A phenylalanine on a loop, just past the end of a helix, marked the site on a bacterial glutathione S-transferase where a 90-residue minibinder was modelled. All structures and binding effects here were predictions, and experiments might show otherwise.

Target sequence: MKLHYVVGSPNCRKVHCVINHLNLDVEFAYLDFFNGDLEKEEFLNINPNKKVPALSDGSFQLWESNAIMQYLADTAPENSLYPKNPQVRADIARWQYWELAHYNQALGTVAFESVLKPKFNIGESNQSLIDNGVENLAVYAAVLDAHLSKRDFLVGNQVTLADYSLICIEAFKDAIPFDWSDYKNLNAYYQRISSQPQWQDTAPVSPEAVGHVPEIA

Starting binder sequence: MKLRDVPFAIQRIFYKIFYGSDDSDDEDDDLQAMVNLSNVEEFDRAVRRARENDEDSDESPEEAVRRHRREFLDFFFLLFGGNYRSDDDR

A model of the two together, with the target as the first chain:
Amino acid sequence: MKLHYVVGSPNCRKVHCVINHLNLDVEFAYLDFFNGDLEKEEFLNINPNKKVPALSDGSFQLWESNAIMQYLADTAPENSLYPKNPQVRADIARWQYWELAHYNQALGTVAFESVLKPKFNIGESNQSLIDNGVENLAVYAAVLDAHLSKRDFLVGNQVTLADYSLICIEAFKDAIPFDWSDYKNLNAYYQRISSQPQWQDTAPVSPEAVGHVPEIA
Amino acid sequence: MKLRDVPFAIQRIFYKIFYGSDDSDDEDDDLQAMVNLSNVEEFDRAVRRARENDEDSDESPEEAVRRHRREFLDFFFLLFGGNYRSDDDR
């Protein structure tokens, strides 16, 4: 199996967490975005959306980070990341969809409009989008905080795919101008998950480490 | 800094913002200075200067700035979900 991977992608890191936790035999194919690797025909045949992560398993090709996480967990012996019980799987899956469609979007909007747009002069920050993103993020952080008030993990009593889906974007919390101090259960949850070697071992390597930043002439 | 180095600076800026400062033993002071730029005008000026120093490029300094802003947007949308390309597609 081969995972197509861009260094620094949180969605690639979600899949990396599953591979590392279950000790799966998956080769990483590091793609260089600025060298046009995602535009090459050989990659377009794997993922026509030009996005990462993407998995090749012989003739089987799969994209969408959450789908790849679920597939890989099911290729392993029975495990606690993605149990066979249908109600548990549905609970895990709803958190994965919720993170990608809602939480990620709110955090990404605030990061783009408040931090990245000014840094790179991509136009004026859209204050309506910032205000909406902050409001949504506050609602979503409160949902997480309340859920975690009596729980150590999103689902059940152990790390699952749900936790890896959330923690990879929650790791960006300090990159944006948002006050996290009221969400004490979420903060404790982040410290609990982020202290585990299984997650720490997936910390992104630098682009230099995979040869995507050439020596400066 | 050479024009070909701008994509690497973009990657390093993203890394610094989202993963914290990487205090690696990067020996290229020009690249590190670009990563540490304090405002957007300094970034655009560095790109224009890099383009002016690139004797092999066909694009104007303004075209270089616009292209690297587009590369930045495309990279952001690669890393994050979302649809922030609509304003640039108009």

Each mutant was made from the best design so far, called the template, and compared with it.

## Mutant 1: F72N

Phe72, in the binder's fourth helix, lay against target Leu116 and Phe120. With asparagine there, the mutant was a poorer predicted binder. It could not be placed reliably, perhaps because a polar amide found no hydrogen-bond partner among these nonpolar side chains.

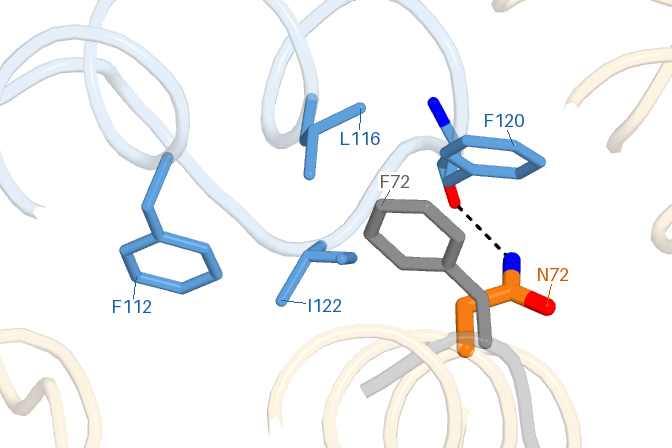
F72N, with the old side chain gray, the new one orange, and target residues including Leu116 and Phe120 blue. The close-ups each come from a single predicted structure, whose polar contacts are dashed; only those that persist from model to model count as bonds in the text.

## Mutant 2: Q11N

Q11N shortened a first-helix glutamine that touched target Phe34 and Pro207. The mutation was expected to reduce affinity, and the binding mode became uncertain. Asparagine kept the amide but may have lacked the reach to span both partners.

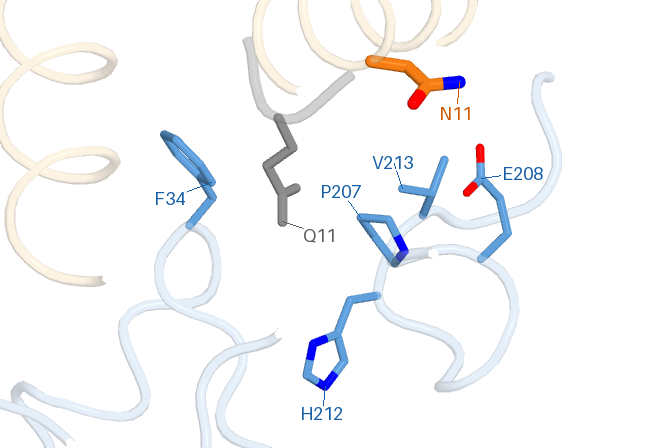
Q11N laid onto the template's pose, near target Phe34 and Pro207.

## Mutant 3: D44K

Asp44, in the binder's third helix, only grazed target Asn121. Reversing its charge gave a poorer predicted binder with no dependable pose. So marginal a contact did not explain the loss.

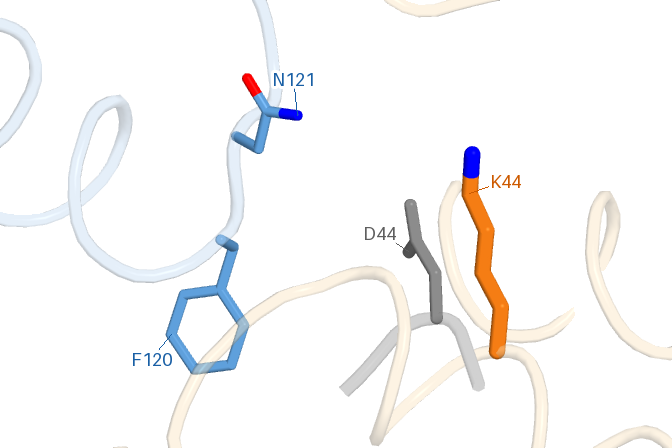
D44K beside target Phe120 and Asn121.

## Mutant 4: R69P

Proline replaced binder Arg69, which rested on target Asn121. This was expected to reduce affinity. No trustworthy complex emerged, but proline, lacking a backbone amide hydrogen, may have disturbed the fourth helix.

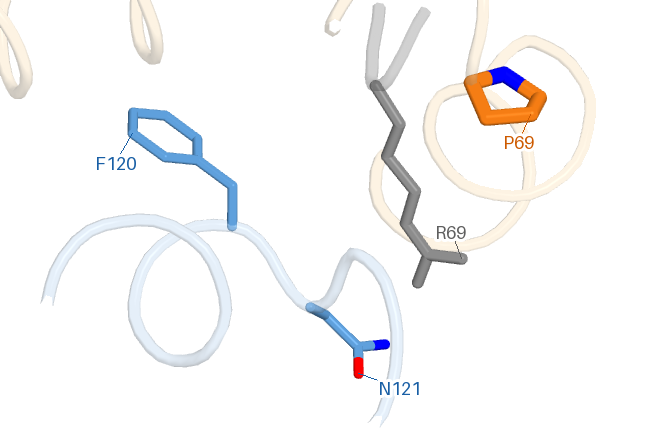
R69P laid onto the template's pose, near target Phe120 and Asn121.

## Mutant 5: F80L

Binder Phe80 met target Ile169 and Phe172. The leucine mutant was a poorer predicted binder, and its placement was doubtful. Hydrophobicity alone apparently could not replace the ring's size and flat face.

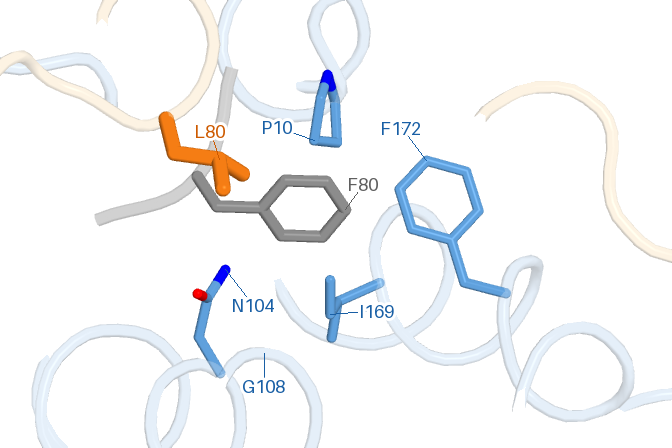
F80L overlaid on the template's pose, near target Ile169 and Phe172.

## Mutant 6: R4M

Arg4, early in the binder's first helix, brushed target Ala217. Methionine left predicted affinity essentially unchanged, and the template was kept. The new side chain only skimmed target Pro214, suggesting a peripheral position.

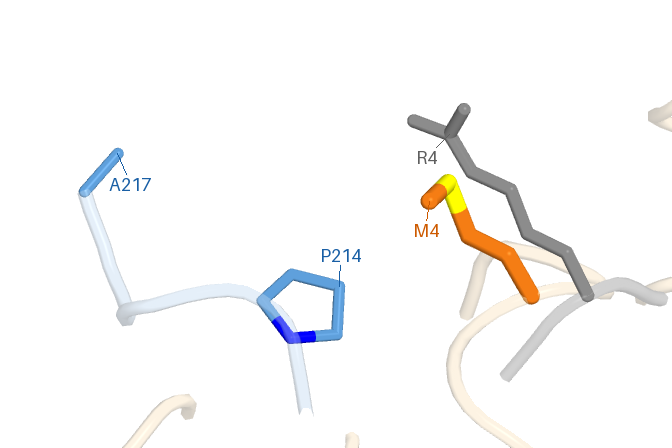
R4M with target Pro214 and Ala217.

## Mutant 7: D74P

Binder Asp74 leaned on target Phe33 from the fourth helix. Proline here made a poorer predicted binder. The pose was unresolved, and either a distorted helix or loss of the aspartate contact could have been responsible.

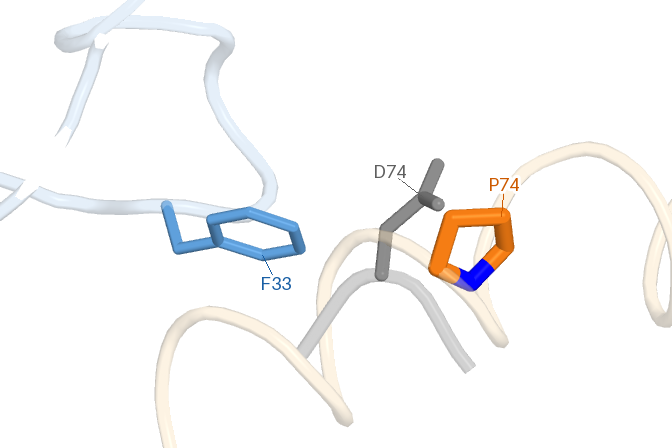
D74P laid onto the template's pose, beside target Phe33.

## Mutant 8: F80K

F80K put lysine in place of the ring adjoining target Ile169 and Phe172. The mutation was expected to reduce affinity and left no convincing pose. Burying a charge in this nonpolar patch was probably costly.

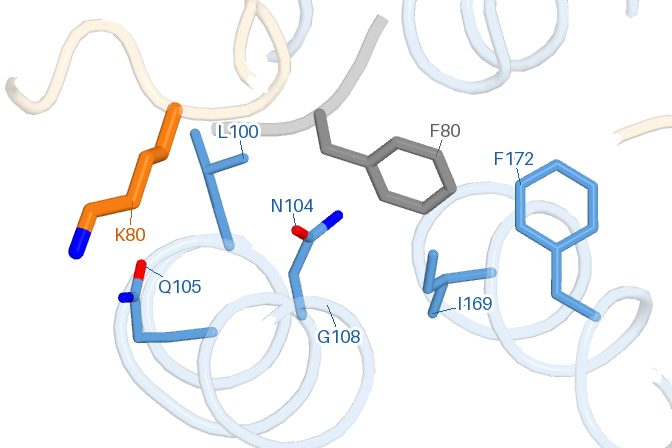
F80K overlaid on the template's pose, near target Asn104, Ile169 and Phe172.

## Mutant 9: V35E

Val35, in the binder's second helix, had no consistent target contact. The glutamate mutant was a comparable predicted binder and was not retained. Although binder Ile17 gained contact with target Phe120, Glu35 found no steady partner, which probably explained the tolerance.

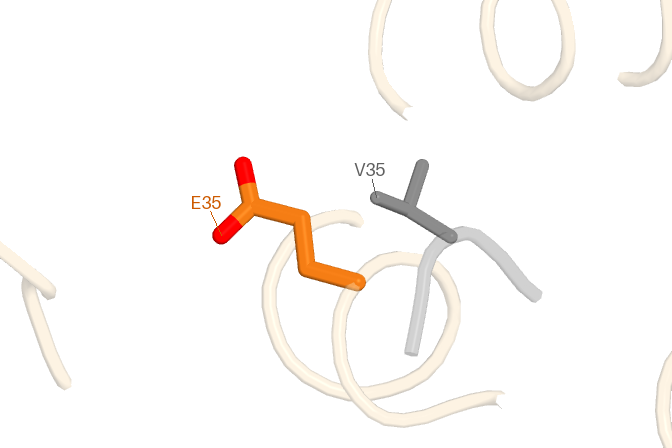
V35E, with no target residue near enough to draw.

## Mutant 10: Y84E

Tyr84, on a binder loop, covered target Thr109 and Phe112. Exchanging it for glutamate was expected to reduce affinity. The complex was too uncertain to interpret, though a carboxylate was presumably a poor substitute for aromatic packing.

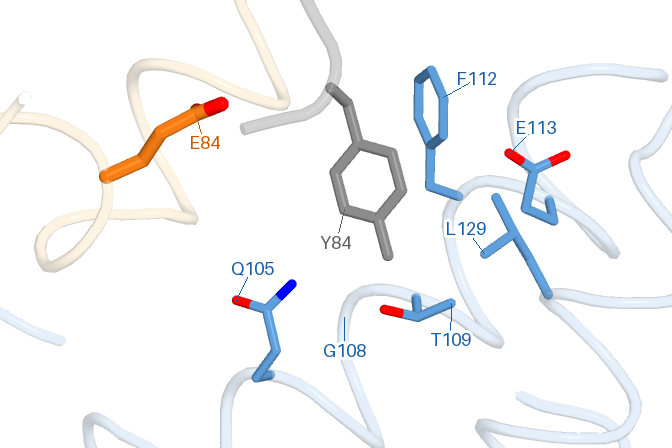
Y84E laid onto the template's pose, near target Thr109 and Phe112.

## Mutant 11: Q11V

Valine replaced binder Gln11, the neighbour of target Phe34 and Pro207. The result was a poorer predicted binder without a reliable pose. Both polar and nonpolar shorter residues had now lost ground, suggesting that length mattered.

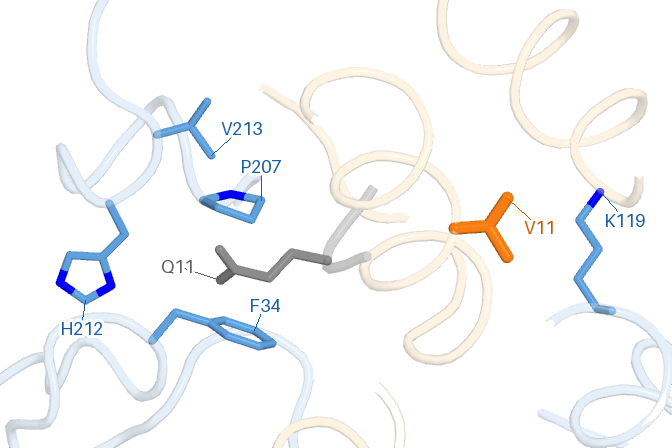
Q11V overlaid on the template's pose, near target Phe34 and Pro207.

## Mutant 12: F80V

F80V placed a small, branched side chain where the ring had met target Ile169 and Phe172. It was expected to reduce affinity, and no clear binding mode remained. Together with leucine and lysine, valine pointed to a need for a large aromatic residue.

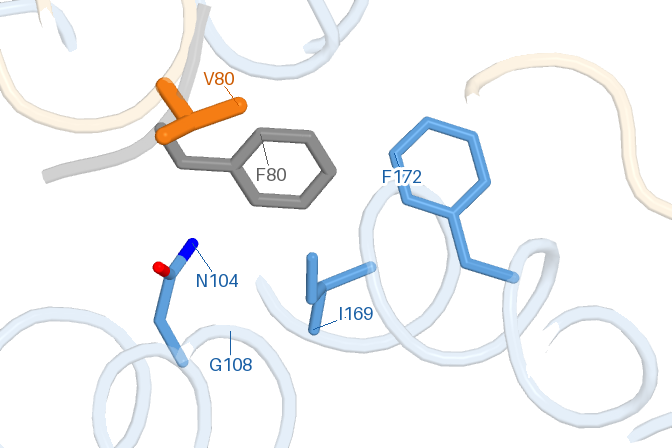
F80V laid onto the template's pose, near target Ile169 and Phe172.

## Mutant 13: F72A

Alanine cut binder Phe72, which touched target Leu116 and Phe120, back to a methyl group. This mutant was a far better predicted binder and became the template.

Ala72 still touched target Phe120, now joined by binder Ile10 and Phe14, while binder Ile13 reached target Lys119. Binder Val40 lost contact with both target residues. The original ring may have crowded the site, keeping the first helix from closing around Phe120. Alanine would have made room without the polarity of asparagine, and it generally suits helices better.

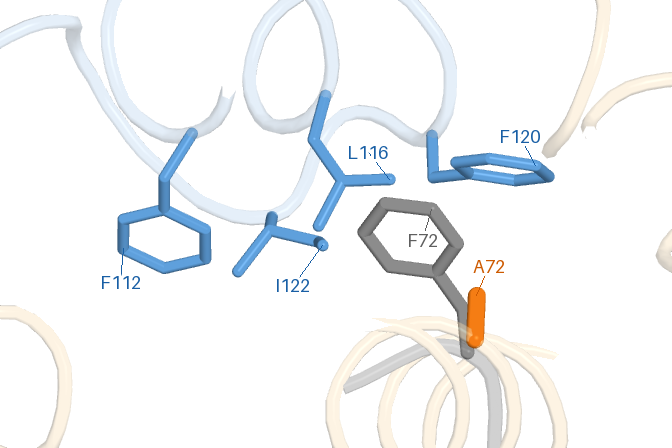
F72A among target Phe112, Leu116, Phe120 and Ile122.

## Mutant 14: G82R

Gly82, on a binder loop, scarcely reached target Gln105. Arginine was expected to leave affinity about the same and was not carried forward. It hydrogen-bonded to target Lys51, Asn104, Gln105 and Thr109, but binder Phe77 lost its backbone bond to Lys51, and binder Asp44 its packing against target Asn121. These losses, and the cost of stripping water from arginine, may have cancelled the gains.

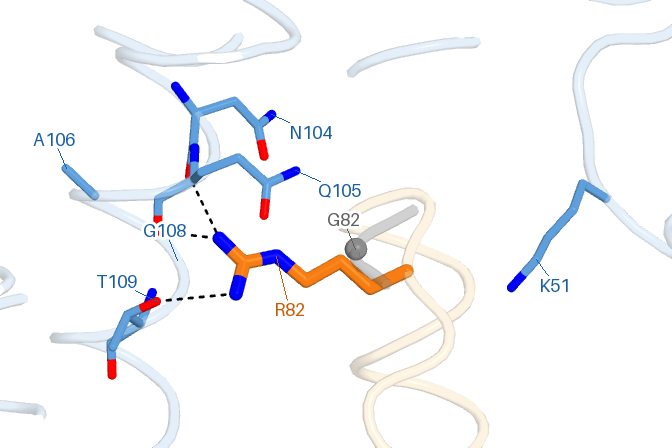
G82R with target Lys51, Asn104, Gln105 and Thr109.

## Mutant 15: P7F

Pro7, in the binder's first helix, sat against target Phe34. Phenylalanine there produced a far poorer predicted binder. The new ring hardly met Phe34, and binder Glu71, Phe76 and Phe80 lost contacts, although Leu79 and Tyr84 gained some. The bulkier residue probably did not fit and shifted the interface.

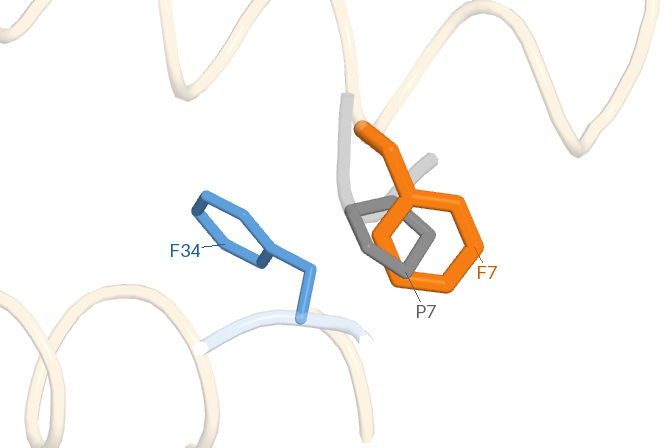
P7F beside target Phe34.

## Mutant 16: F77N

Binder Phe77 touched target Phe112 and hydrogen-bonded through its backbone to target Lys51. Asparagine was expected to enhance affinity, making F72A/F77N the template.

The backbone bond survived, while the contact with Phe112 disappeared. Binder Val40, Leu79 and Tyr84 gained packing against target Phe120, Pro10 and Gly108, respectively, and binder Asp44 and Leu73 lost theirs against target Asn121 and Ile122. Removing the ring may have let neighbouring residues settle more favorably.

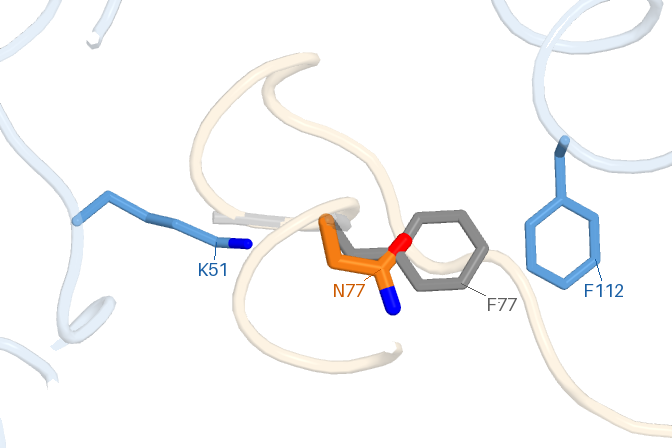
F77N with target Lys51 and Phe112.

## Mutant 17: F8R

In this template, binder Phe8 lay against target Glu208 and Val213. The arginine mutant was neither a better nor a poorer predicted binder, so the template stood. Arg8 made no lasting contact, even with Glu208, and binder Gln11 and Tyr15 lost interactions with target Pro207 and Val205, respectively. The ring's contacts apparently contributed little.

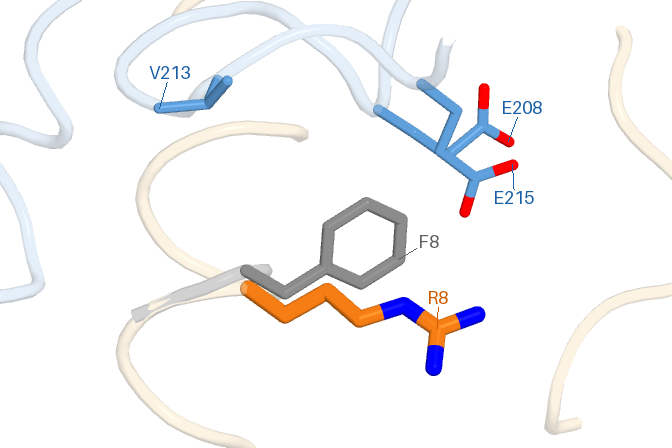
F8R near target Glu208, Val213 and Glu215.

## Mutant 18: V40G

V40G removed a third-helix side chain that touched target Lys119, Phe120 and Asn121. The mutant was a better predicted binder and replaced the template. Gly40 formed backbone-to-backbone hydrogen bonds with target Pro118 and Lys119, probably because the main chains could now approach more closely.

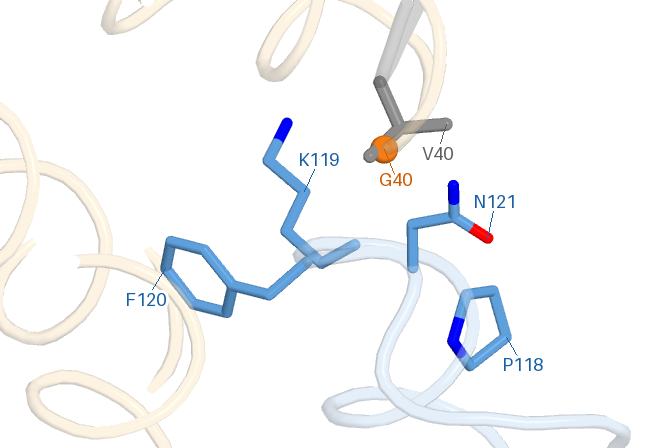
V40G beside target Pro118, Lys119, Phe120 and Asn121.

## What the predictions favored

The best design, V40G/F72A/F77N, was a far better predicted binder than the start, with a confidently modelled interface.

Final binder sequence: MKLRDVPFAIQRIFYKIFYGSDDSDDEDDDLQAMVNLSNGEEFDRAVRRARENDEDSDESPEEAVRRHRREALDFFNLLFGGNYRSDDDR

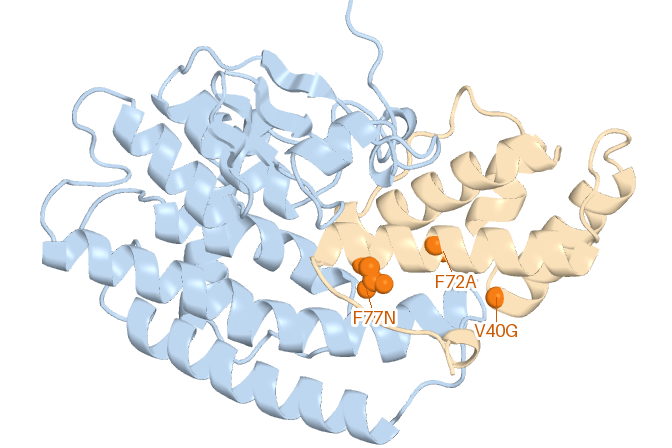
The final complex, with the target pale blue, the binder pale orange, and the V40G/F72A/F77N changes as orange spheres.

The predictions favored a largely hydrophobic interface that left room for the target's Phe120 loop. There they preferred small, nonpolar alanine at binder position 72 and glycine at 40, with binder Ile10, Ile13, Phe14 and Phe43 surrounding the target ring. At binder position 77, asparagine outranked phenylalanine.

Elsewhere, they favored keeping aromatic bulk: binder Phe80 against target Ile169 and Phe172, and binder Tyr84 against target Thr109 and Phe112. Target Phe34 was best served by the binder's compact Pro7 and long Gln11. Binder Phe18, Tyr19, Phe75, Phe76 and Leu78 also lined the interface but went untested, while positions 4, 8, 35 and 82 tolerated the mutations tried without benefit.

The changes to avoid, by these predictions, were proline at binder positions 69 or 74, a large ring at 7, shorter residues at 11, lysine at 44, asparagine at 72, and loss of the rings at 80 or 84.